Charge and shape at the interface of a nanobody and a bacterial phosphoribosyltransferase

A protein surface that mixes carboxylates with nonpolar side chains poses a chemical problem: a binder must exclude water from the nonpolar parts while compensating any charged groups that lose their solvation. The site considered here, on a bacterial phosphoribosyltransferase, was a surface of this kind, and the binder was a nanobody (VHH) of 125 residues. All structures and binding outcomes were computed rather than measured.

The target sequence was: MRTIENIFKAISSHLLPSACIICGVFQQRALCIDCSSQLESDCLFNYECCQQCGLTLQAVELKEKRCQNCTLNAPYFDQTFCLDRYDGRLQSALHQLKYQRRLACAHGLASAWNQLMTKDLNNLQADFLLPVPLSLEKLCSRGFNQSWELARRIYCDKRIHKNPHILRRHHHTQHQASENRANRQLAIQDMFFINPRYQGQLESTSVIVFDDVMTSGATLNEIARILKDNGVSRVINWVLLRTLRPSQRSEHV

The starting nanobody sequence was: EVQLLESGGGLVQPGGSLRLSCAASGRTSDINAMGWFRQAPGKGREFVATIGRFGKQIYYGDSVKGRFTISRDNSKNTAYLQMNSLRAEDTAVYYCAAMVSRFGFLTDEDNYDYWGQGTQVTVSS

The predicted pose of the binder on its target:
């Protein structure tokens, strides 16, 4: 009975209307035409963004093409591409994917990326695309890594090898989880490593790292440091949603 | 391919006005920004004004802020540059340019993929 229901649900999803992941209106697409058009006009690529970390730039930063933080404290990653703001039109769909386990939202979110980002990223040359690994605790409670579920569904050049096994995350202990907030930055430094089976394969490569949300960029910076310590020459971030500086959030919402 | 055709240049007295037009044809749906650059004799090309596809990104060169206004009519695939309070230093060949990339900086001429042939603006003193 369960296997028959799963087969029927799969067939039904191809033949029946689905709800738009943004507005909920029934129609044939993952995003309805109106929501897709509004997303395109509102997306972060309609703003001047820091080439390194993807934050929107203030007027005084435009000549440098980098935000003040990246100019003063250059991160290990070389470039960041972001689809939209965290508090934009895709926030609810991402929340449903992560916390309500709605895997159908992964298809819709990836469809938004493929419609809006592929034209500009289509010719990007890289060797690997790596999802940011989820902690064991979250993987057990959630049942999947949302960054991988998105990354496996986004289009990239066939020469780019998508690999969810190269970049690994240490098991997070309860002792580390109970540490104060001031020490979380230090815990990030020990969190990631390269799977030993792949260590020789990264020398002189270019690597794309995919994440669903970029906040301060501390996680992506530590990943980039580890990758470059293992011989990677160029690290590029692909980020679905980017948080803005606190003063800019009300300006762009 | 995108083709750009400028019009509206000419001779004008100091303090006068001109309106430049740039009509785009071909694959106009690929255009994410349209801009104006100028080059006076013996000088490098200077950024004048640019406008993004959705009108959210509008930038002006420091020398023209408050005097020039860029606008865009997407139904006609045309950008306009209204130049008011013209000065002798505004004398130049004005080039329309179009950017396809969504991640290029609109004020950087290196990000513009297509260029018009230019139209002469002369402000006689």
């Amino acid at each position: 009975m369960r296997t028959i229901e799963n087969i029927f649900k799969a067939i039904s999803s191809h033949l029946l209307p689905s709800a738009c992941i943004i507005c909920g209106v029934f129609q044939q697409r993952a995003l309805c035409i109106d929501c897709s058009s509004q997303l395109e006009s509102d997306c972060l690529f309609n703003y001047e963004c820091c080439q390194q970390c993807g934050l929107t730039l203030q007027a005084v930063e435009l000549k440098e093409k980098r935000c003040q933080n990246c100019t003063l404290n250059a991160p290990y990653f070389d470039q960041t591409f972001c689809l939209d703001r965290y508090d934009g039109r895709l926030q609810s769909a991402l929340h449903q994917l992560k916390y309500q386990r709605r895997l159908a939202c992964a298809h819709g979110l990836a469809s938004a990326w493929n419609q809006l980002m592929t034209k500009d990223l289509n010719n990007l040359q890289a060797d690997f695309l790596l999802p940011v690994p989820l902690s064991l605790e979250k993987l057990c409670s959630r049942g999947f890594n949302q960054s991988w579920e998105l990354a496996r569904r986004i289009y990239c050049d066939k020469r780019i090898h998508k690999n969810p096994h190269i970049l690994r995350r240490h098991h997070h202990t309860q002792h580390q989880a109970s540490e104060n907030r001031a020490n979380r930055q230090l815990a990030i430094q020990d969190m990631f490593f390269i799977n030993p089976r792949y260590q020789g394969q990264l020398e002189s490569t270019s690597v794309i790292v995919f994440d669903d949300v970029m906040t301060s960029g501390a996680t992506l910076n530590e990943i980039a440091r580890i990758l470059k310590d293992n011989g990677v020459s160029r690290v590029i971030n692909w980020v679905l949603l980017r948080t803005l500086r606190p003063s800019q959030r009300s300006e762009h919402v | 391919e995108v083709q750009l055709l400028e019009s509206g240049g000419g001779l004008v007295q100091p303090g006068g006005s001109l309106r430049l037009s740039c009509a785009a044809s071909g694959r106009t749906s690929d255009i994410n920004a349209m801009g104006w650059f100028r080059q006076a004799p013996g000088k490098g090309r200077e950024f004048v004004a640019t406008i993004g596809r959705f009108g959210k990104q509008i930038y002006y060169g420091d020398s023209v802020k408050g005097r020039f206004t860029i606008s865009r009519d997407n139904s006609k695939n045309t950008a306009y540059l209204q130049m008011n309070s013209l000065r002798a230093e505004d004398t130049a060949v004005y080039y329309c340019a179009a950017m396809v990339s969504r991640f290029g900086f609109l004020t950087d001429e290196d990000n513009y993929d297509y260029w018009g042939q230019g139209t002469q603006v002369t402000v006689s003193s």

Residues were numbered sequentially along each chain, without an antibody numbering scheme. In the starting model, Asp30 in the nanobody's first binding loop, CDR1, paired with target Lys119. CDR2 lay against the target between Glu40 and Glu48, while CDR3 reached target residues including Phe45, Lys65, Phe81 and Asp120. Each variant was made from, and compared with, the best design so far, termed the working design.

With phenylalanine 105 mutated to tryptophan, the target was predicted to be engaged far worse than by the starting design. Phe105, in CDR3, had rested against target Glu48, Gln51, Leu57 and Lys65. No reliable complex was obtained for the variant, perhaps because the larger indole ring did not fit among these residues. Phenylalanine was retained.

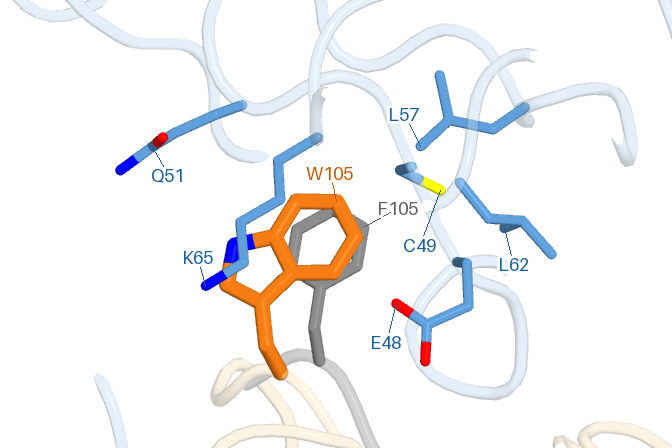
Phenylalanine 105 to tryptophan, with the old side chain in gray, the new one in orange and target residues, including Glu48, Gln51, Leu57 and Lys65, in blue. In every panel, a dashed line is a polar contact in that particular model; a bond that most other predictions lack is treated as absent in the text.

With the mutation of phenylalanine 54 to lysine, the predicted affinity fell sharply. The CDR2 ring had covered target Glu40, Ser41 and Asn46, and without it the nanobody could not be placed with confidence. Although lysine might have paired with Glu40, the result suggested that a broad packing surface mattered more here, and the mutation was discarded.

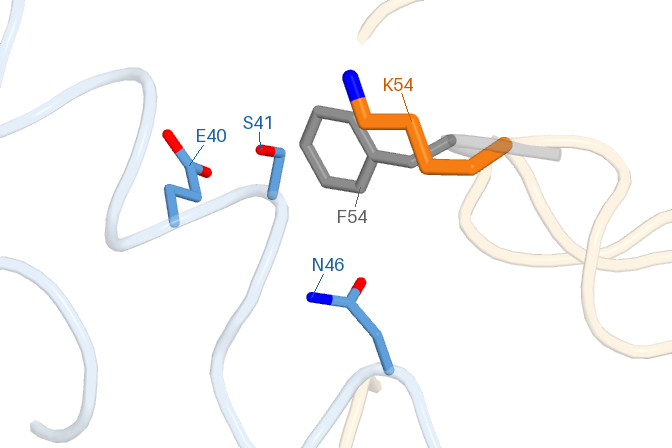
Phenylalanine 54 to lysine, beside target Glu40, Ser41 and Asn46.

With glutamine 57 mutated to valine, the models indicated that the nanobody might well bind far less avidly. Gln57, in CDR2, had lain against target Asn46 and formed hydrogen bonds to its backbone and to target Glu48. A valine side chain can make neither bond, which may explain why no convincing binding arrangement emerged. The starting sequence remained the working design.

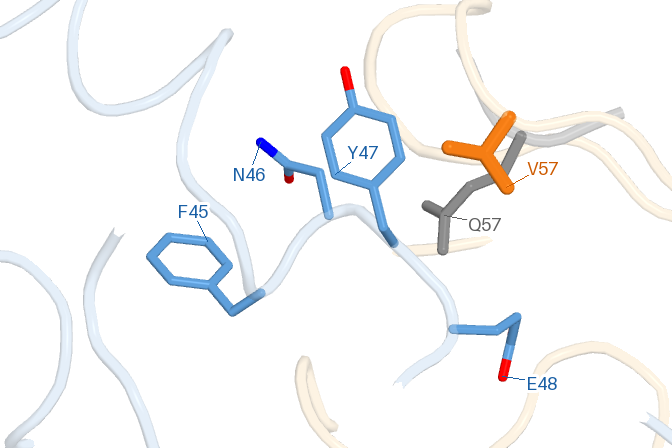
Glutamine 57 to valine, with target Phe45, Asn46, Tyr47 and Glu48.

The variant combining asparagine 32 to valine, arginine 53 to lysine and arginine 102 to lysine probably bound more strongly, according to the prediction. Position 32, in CDR1, had no consistent target contact before or after, and Lys53 in CDR2 preserved the salt bridge to target Glu40. In CDR3, Lys102 kept the arginine's packing against target Phe45 and Asp120, its hydrogen bond to the Leu116 backbone, and its salt bridge and main-chain hydrogen bond to Asp120.

Lys102 gave up a salt bridge to target Glu40, but also avoided the arginine's close approach to the like charge of target Lys119. Elsewhere, the backbone of binder Leu106 gained a hydrogen bond to target Glu48. Reduced repulsion and the new bond could both have helped, although no mutation could be credited alone. All three entered the working design.

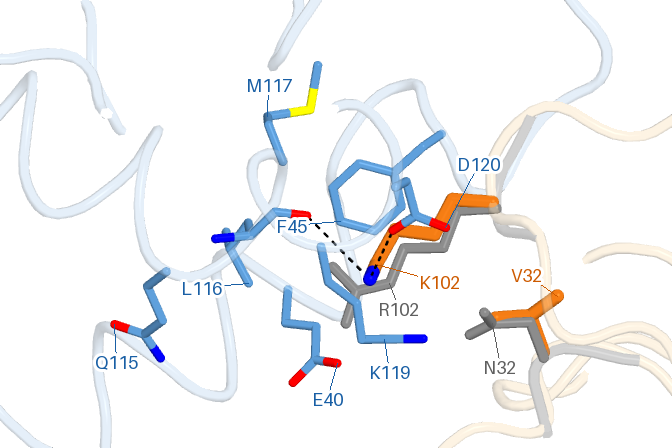
Arginine 102 to lysine and asparagine 32 to valine, with target residues including Glu40, Phe45, Leu116, Lys119 and Asp120.

When introduced into this design, the mutation of tyrosine 59 to arginine improved predicted binding. The CDR2 tyrosine had hydrogen bonded to target Glu48 and packed against both it and Leu62. Arginine maintained the Leu62 contact and formed a salt bridge with Glu48, while binder Gln57 lost its hydrogen bond to that carboxylate. A long side chain with a cationic tip appeared well suited to an acid beside a nonpolar residue, and Arg59 was carried forward.

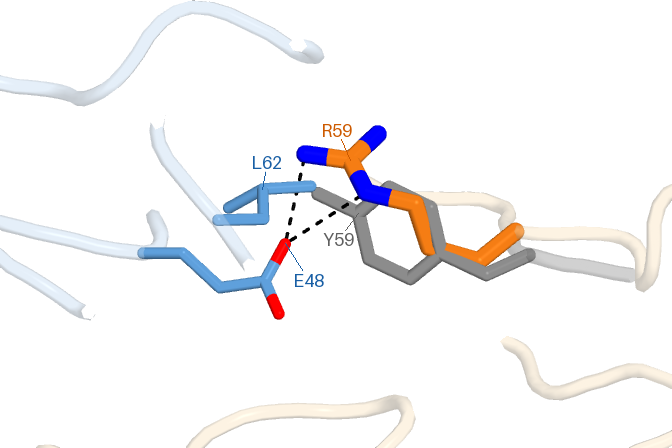
Tyrosine 59 to arginine, beside target Glu48 and Leu62.

With lysine 56 mutated to phenylalanine, the modelled engagement of the target was far worse than that of the working design. Lys56, in CDR2, had formed a salt bridge with target Asp42, donated a hydrogen bond to the Ser41 backbone and leaned on Tyr47. The variant yielded no trustworthy complex, plausibly because a phenyl ring could replace neither polar interaction. Lysine was kept.

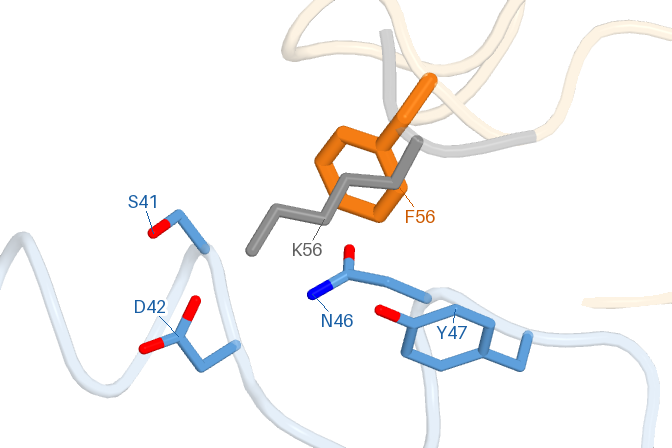
Lysine 56 to phenylalanine, superimposed on the earlier design's pose, with target Ser41, Asp42, Asn46 and Tyr47.

With the mutation of glutamine 57 to asparagine, the computed affinity fell. In the working design, Gln57 hydrogen bonded to the backbones of target Asn46 and Glu48 and packed against Asn46 and Tyr47. Asparagine retained only the Asn46 hydrogen bond and the Tyr47 contact. Packing was also lost between binder Lys56 and target Tyr47, and between binder Asp108 and target Lys65. The shorter amide seemed to fit this stretch less well, and it was not adopted.

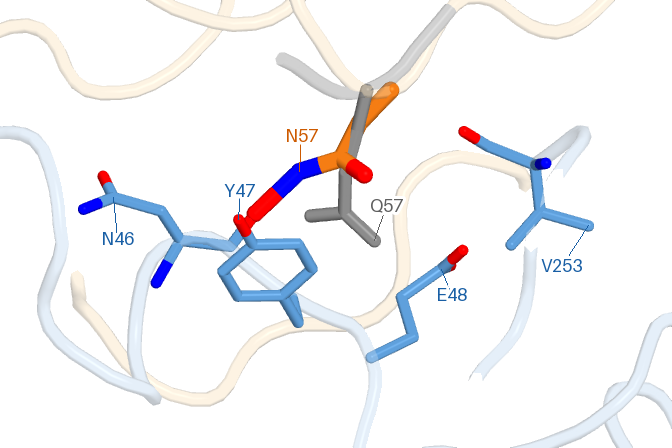
Glutamine 57 to asparagine, with target Asn46, Tyr47, Glu48 and Val253.

With lysine 56 to valine, lysine 102 to tryptophan and aspartate 108 to glutamate combined, the nanobody was expected to bind far less avidly. The original residues had formed salt bridges with target Asp42, Asp120 and Lys65, respectively. Removing two cations that faced acids was a likely cause, but the variant had no dependable binding geometry and the three effects could not be separated. None of the mutations was retained.

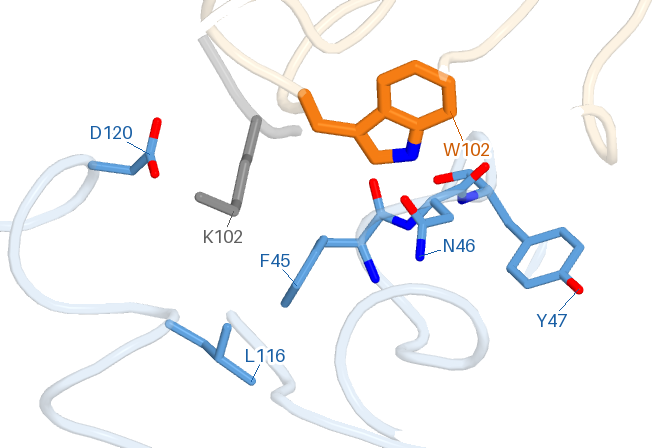
Lysine 102 to tryptophan, superimposed on the earlier design's pose, with target residues including Phe45, Leu116 and Asp120.

The phenylalanine 105 to tryptophan variant, now made from the current working design, was predicted to bind much less strongly. The fit of Phe105 against target Glu48, Gln51, Leu57 and Lys65 again gave way to an uncertain complex. The same result in two backgrounds supported the inference that room here was limited, and Phe105 stayed.

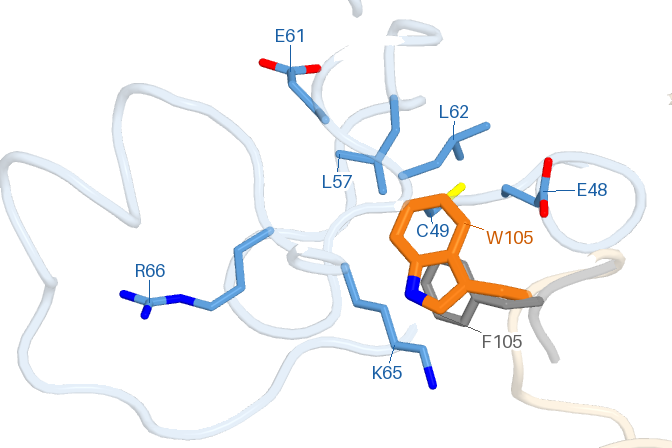
Phenylalanine 105 to tryptophan, superimposed on the earlier design's pose, with target residues including Glu48, Leu57, Leu62 and Lys65.

When introduced into CDR3, the mutation of leucine 106 to lysine impaired predicted binding. Lysine preserved both the packing and the main-chain hydrogen bond that leucine had made with target Glu48, and it added a hydrogen bond to the target Asn46 backbone. Binder Lys56, however, lost contact with target Tyr47. These contacts did not clearly explain the decline, though desolvating a charge without a salt bridge may have been costly. Leucine was kept.

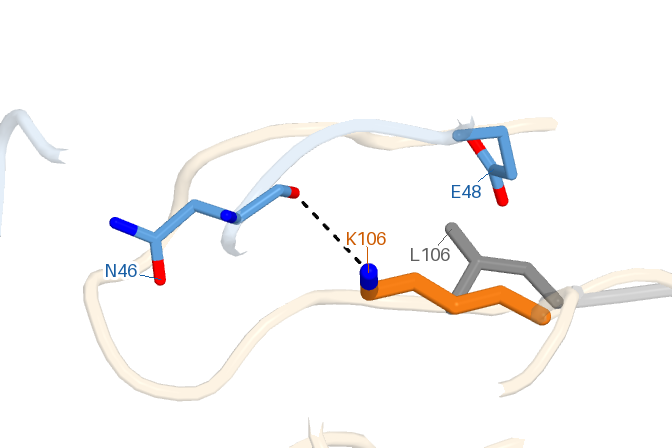
Leucine 106 to lysine, beside target Asn46 and Glu48.

With valine 32 to asparagine, arginine 59 to tyrosine and lysine 102 to arginine in place, the target was predicted to be engaged far worse than by the working design. Position 32 still made no lasting contact. Tyr59 touched target Glu48 and Leu62 but lacked the salt bridge, whereas Arg102 regained its bridge to target Glu40. Binder Gln57 recovered a hydrogen bond to target Glu48, and binder Leu106 ceased to pack against that residue.

This variant differed from the starting sequence only by Lys53, so that lysine alone seemed unlikely to account for the earlier gains. Loss of Arg59 probably contributed, given its benefit as a single mutation, but the shares of the other two reversions were unknown. The working design was unchanged.

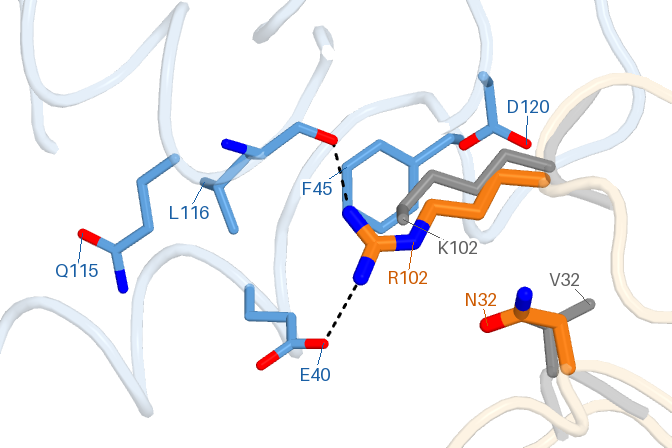
Lysine 102 to arginine and valine 32 to asparagine, with target Glu40, Phe45, Gln115, Leu116 and Asp120.

With the mutation of phenylalanine 54 to asparagine, the modelled affinity declined. Where the ring had packed against target Glu40, Ser41 and Asn46, asparagine only grazed Ser41, Asn46 and Tyr47. Binder Lys56 lost its interactions with target Ser41, Asp42 and Tyr47, and binder Arg27 came near the like charge of target Lys119. Phe54 thus appeared to help position its loop as well as to supply surface, and it was retained.

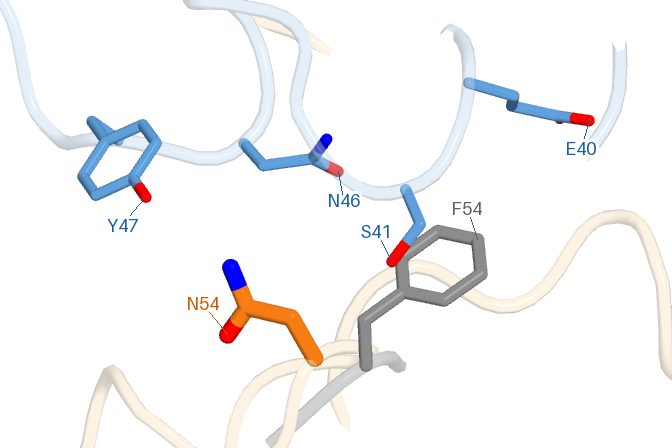
Phenylalanine 54 to asparagine, with target Glu40, Ser41, Asn46 and Tyr47.

With glutamine 57 mutated to valine in the current working design, the models indicated that the nanobody might well bind more avidly. Valine surrendered the hydrogen bonds to the target backbone at Asn46 and Glu48 and packed only against Tyr47. Binder Lys56 gained packing against target Asn46 but lost its hydrogen bond to Ser41, and binder Asp108 kept its salt bridge to target Lys65 without the accompanying packing. Val57 was carried forward.

The contacts alone did not explain the gain, although a compact nonpolar group beside an aromatic ring costs less to desolvate than an amide. The same mutation had been strongly unfavorable in the starting design. Glutamine may have become dispensable once Arg59 engaged the target Glu48 carboxylate, but the two backgrounds also differed at three other positions.

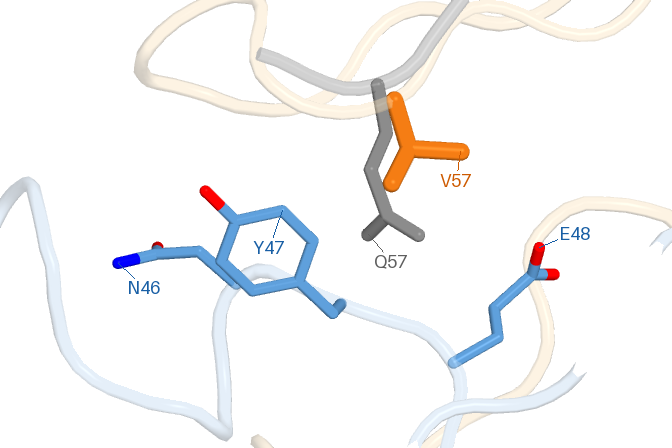
Glutamine 57 to valine, beside target Asn46, Tyr47 and Glu48.

The variant carrying lysine 102 to glutamate, phenylalanine 103 to tyrosine and leucine 106 to proline was computed to bind far less strongly. It gave no credible complex, and each CDR3 mutation offered a possible reason. Glutamate put an acid where lysine had paired with target Asp120, and tyrosine added a hydroxyl where Phe103 had met the nonpolar target residues Phe45, Phe81 and Met117. Proline removed the backbone NH at a position that had hydrogen bonded to target Glu48. All three were discarded.

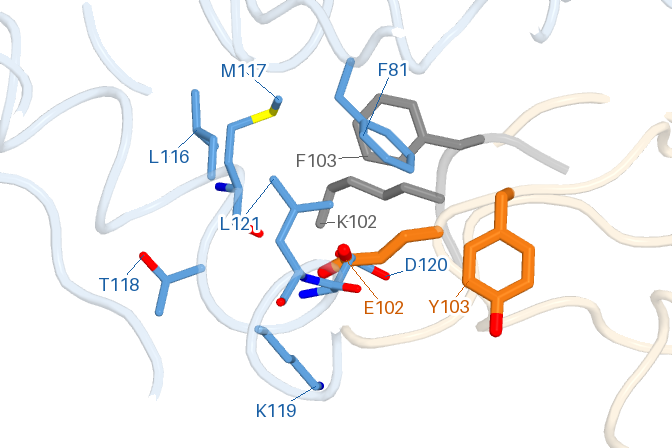
Phenylalanine 103 to tyrosine and lysine 102 to glutamate, superimposed on the earlier design's pose, with target residues including Phe81, Met117 and Asp120.

When introduced alone, the mutation of phenylalanine 103 to leucine severely impaired predicted binding. Of target Phe45, Phe81 and Met117, leucine reached only Phe81. The nanobody shifted, so that binder Phe54 no longer packed against target Asn46, nor binder Lys56 against Asn46 and Tyr47. Hydrophobicity alone seemed insufficient without the ring's size and flat shape, and Phe103 was kept.

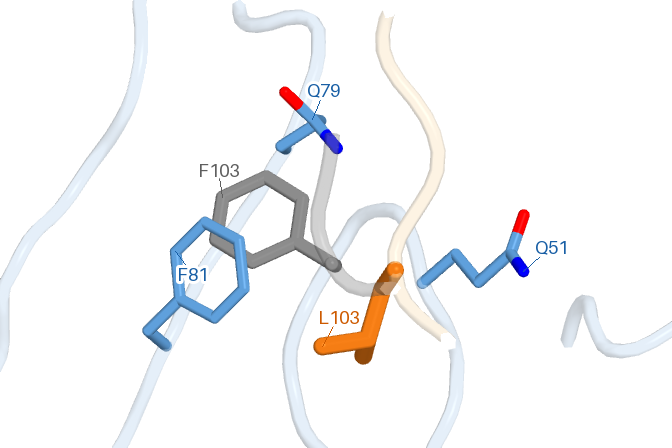
Phenylalanine 103 to leucine, with the previous binder superimposed on the new pose, beside target Gln51, Gln79 and Phe81.

With phenylalanine 54 to tyrosine, valine 57 to tyrosine and phenylalanine 103 to serine in place, predicted engagement was far poorer than in the working design. Phe54 and Val57 had packed along the target between Glu40 and Tyr47, and Phe103 against its nonpolar cluster, but the variant could not be positioned reliably. The leucine result made the loss of Phe103 a plausible cause, without excluding an effect of either tyrosine. The variant was set aside.

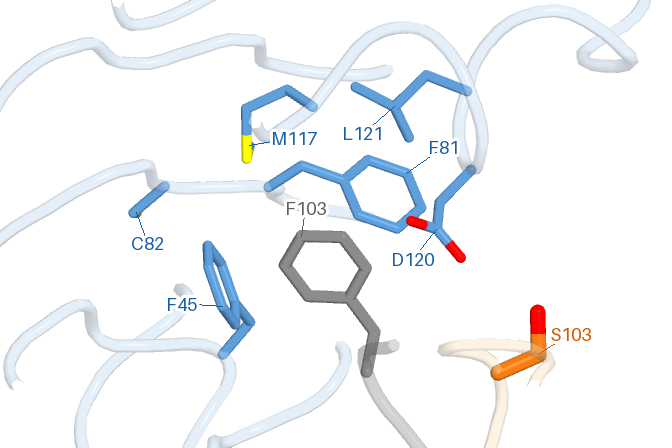
Phenylalanine 103 to serine, superimposed on the earlier design's pose, with target residues including Phe45, Phe81 and Met117.

With the mutation of valine 100 to asparagine, the predicted affinity stayed about where it was. This CDR3 valine had only brushed target Asp120, and asparagine made similarly marginal contact with Lys119 and Asp120. The position appeared too peripheral for the change in polarity to matter, and valine remained.

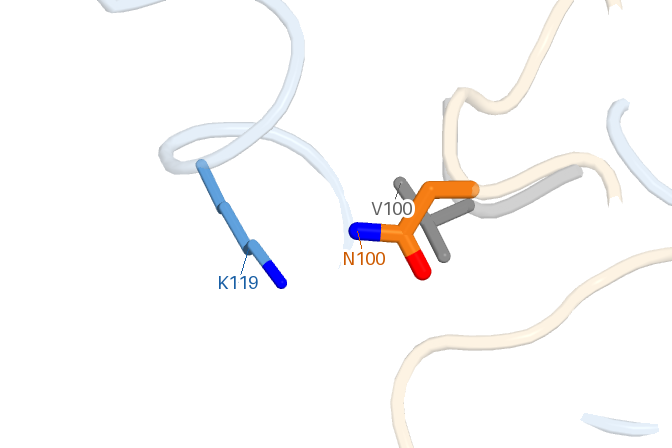
Valine 100 to asparagine, near target Lys119.

The best design overall therefore carried asparagine 32 to valine, arginine 53 to lysine, glutamine 57 to valine, tyrosine 59 to arginine and arginine 102 to lysine. Its interface was modelled with confidence, and its predicted binding was far better than that of the starting nanobody.

Its sequence was: EVQLLESGGGLVQPGGSLRLSCAASGRTSDIVAMGWFRQAPGKGREFVATIGKFGKVIRYGDSVKGRFTISRDNSKNTAYLQMNSLRAEDTAVYYCAAMVSKFGFLTDEDNYDYWGQGTQVTVSS

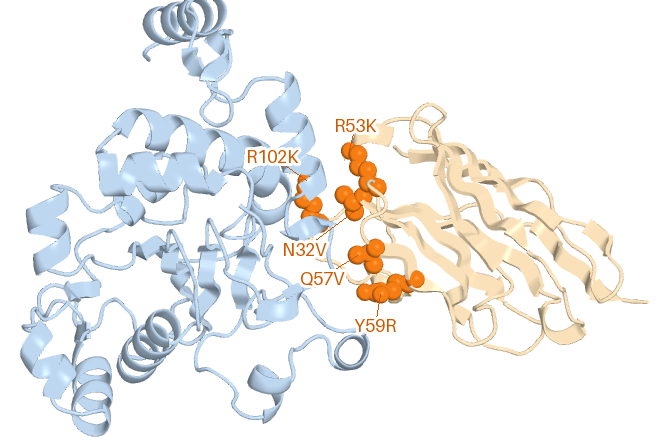
The final complex, with the target in pale blue, the nanobody in pale orange and the side chains that differ from the start as orange spheres.

Taken together, the predictions favored a binder that met the target's acids with cations: Lys53 at target Glu40, Lys56 at Asp42, Arg59 at Glu48 and Lys102 at Asp120. The benefit of Arg59 was seen in isolation, whereas the lysines at 53 and 102 were adopted only as part of a group. Binder Asp30 and Asp108 completed the pattern by pairing with target Lys119 and Lys65. Packing relied on phenylalanines at binder positions 54, 103 and 105, with Phe103 against target Phe45, Phe81 and Met117. Leucine was preferred to lysine at 106, and valine was favored at 57 only once the other four mutations were present.

The predictions argued against enlarging the binder's Phe105, replacing Phe54 or Phe103 with a nonaromatic side chain, and removing cations that faced target carboxylates. They also favored judging each mutation in its current surroundings, since an added hydrogen bond did not guarantee a gain and the same substitution could have opposite effects in two closely related designs.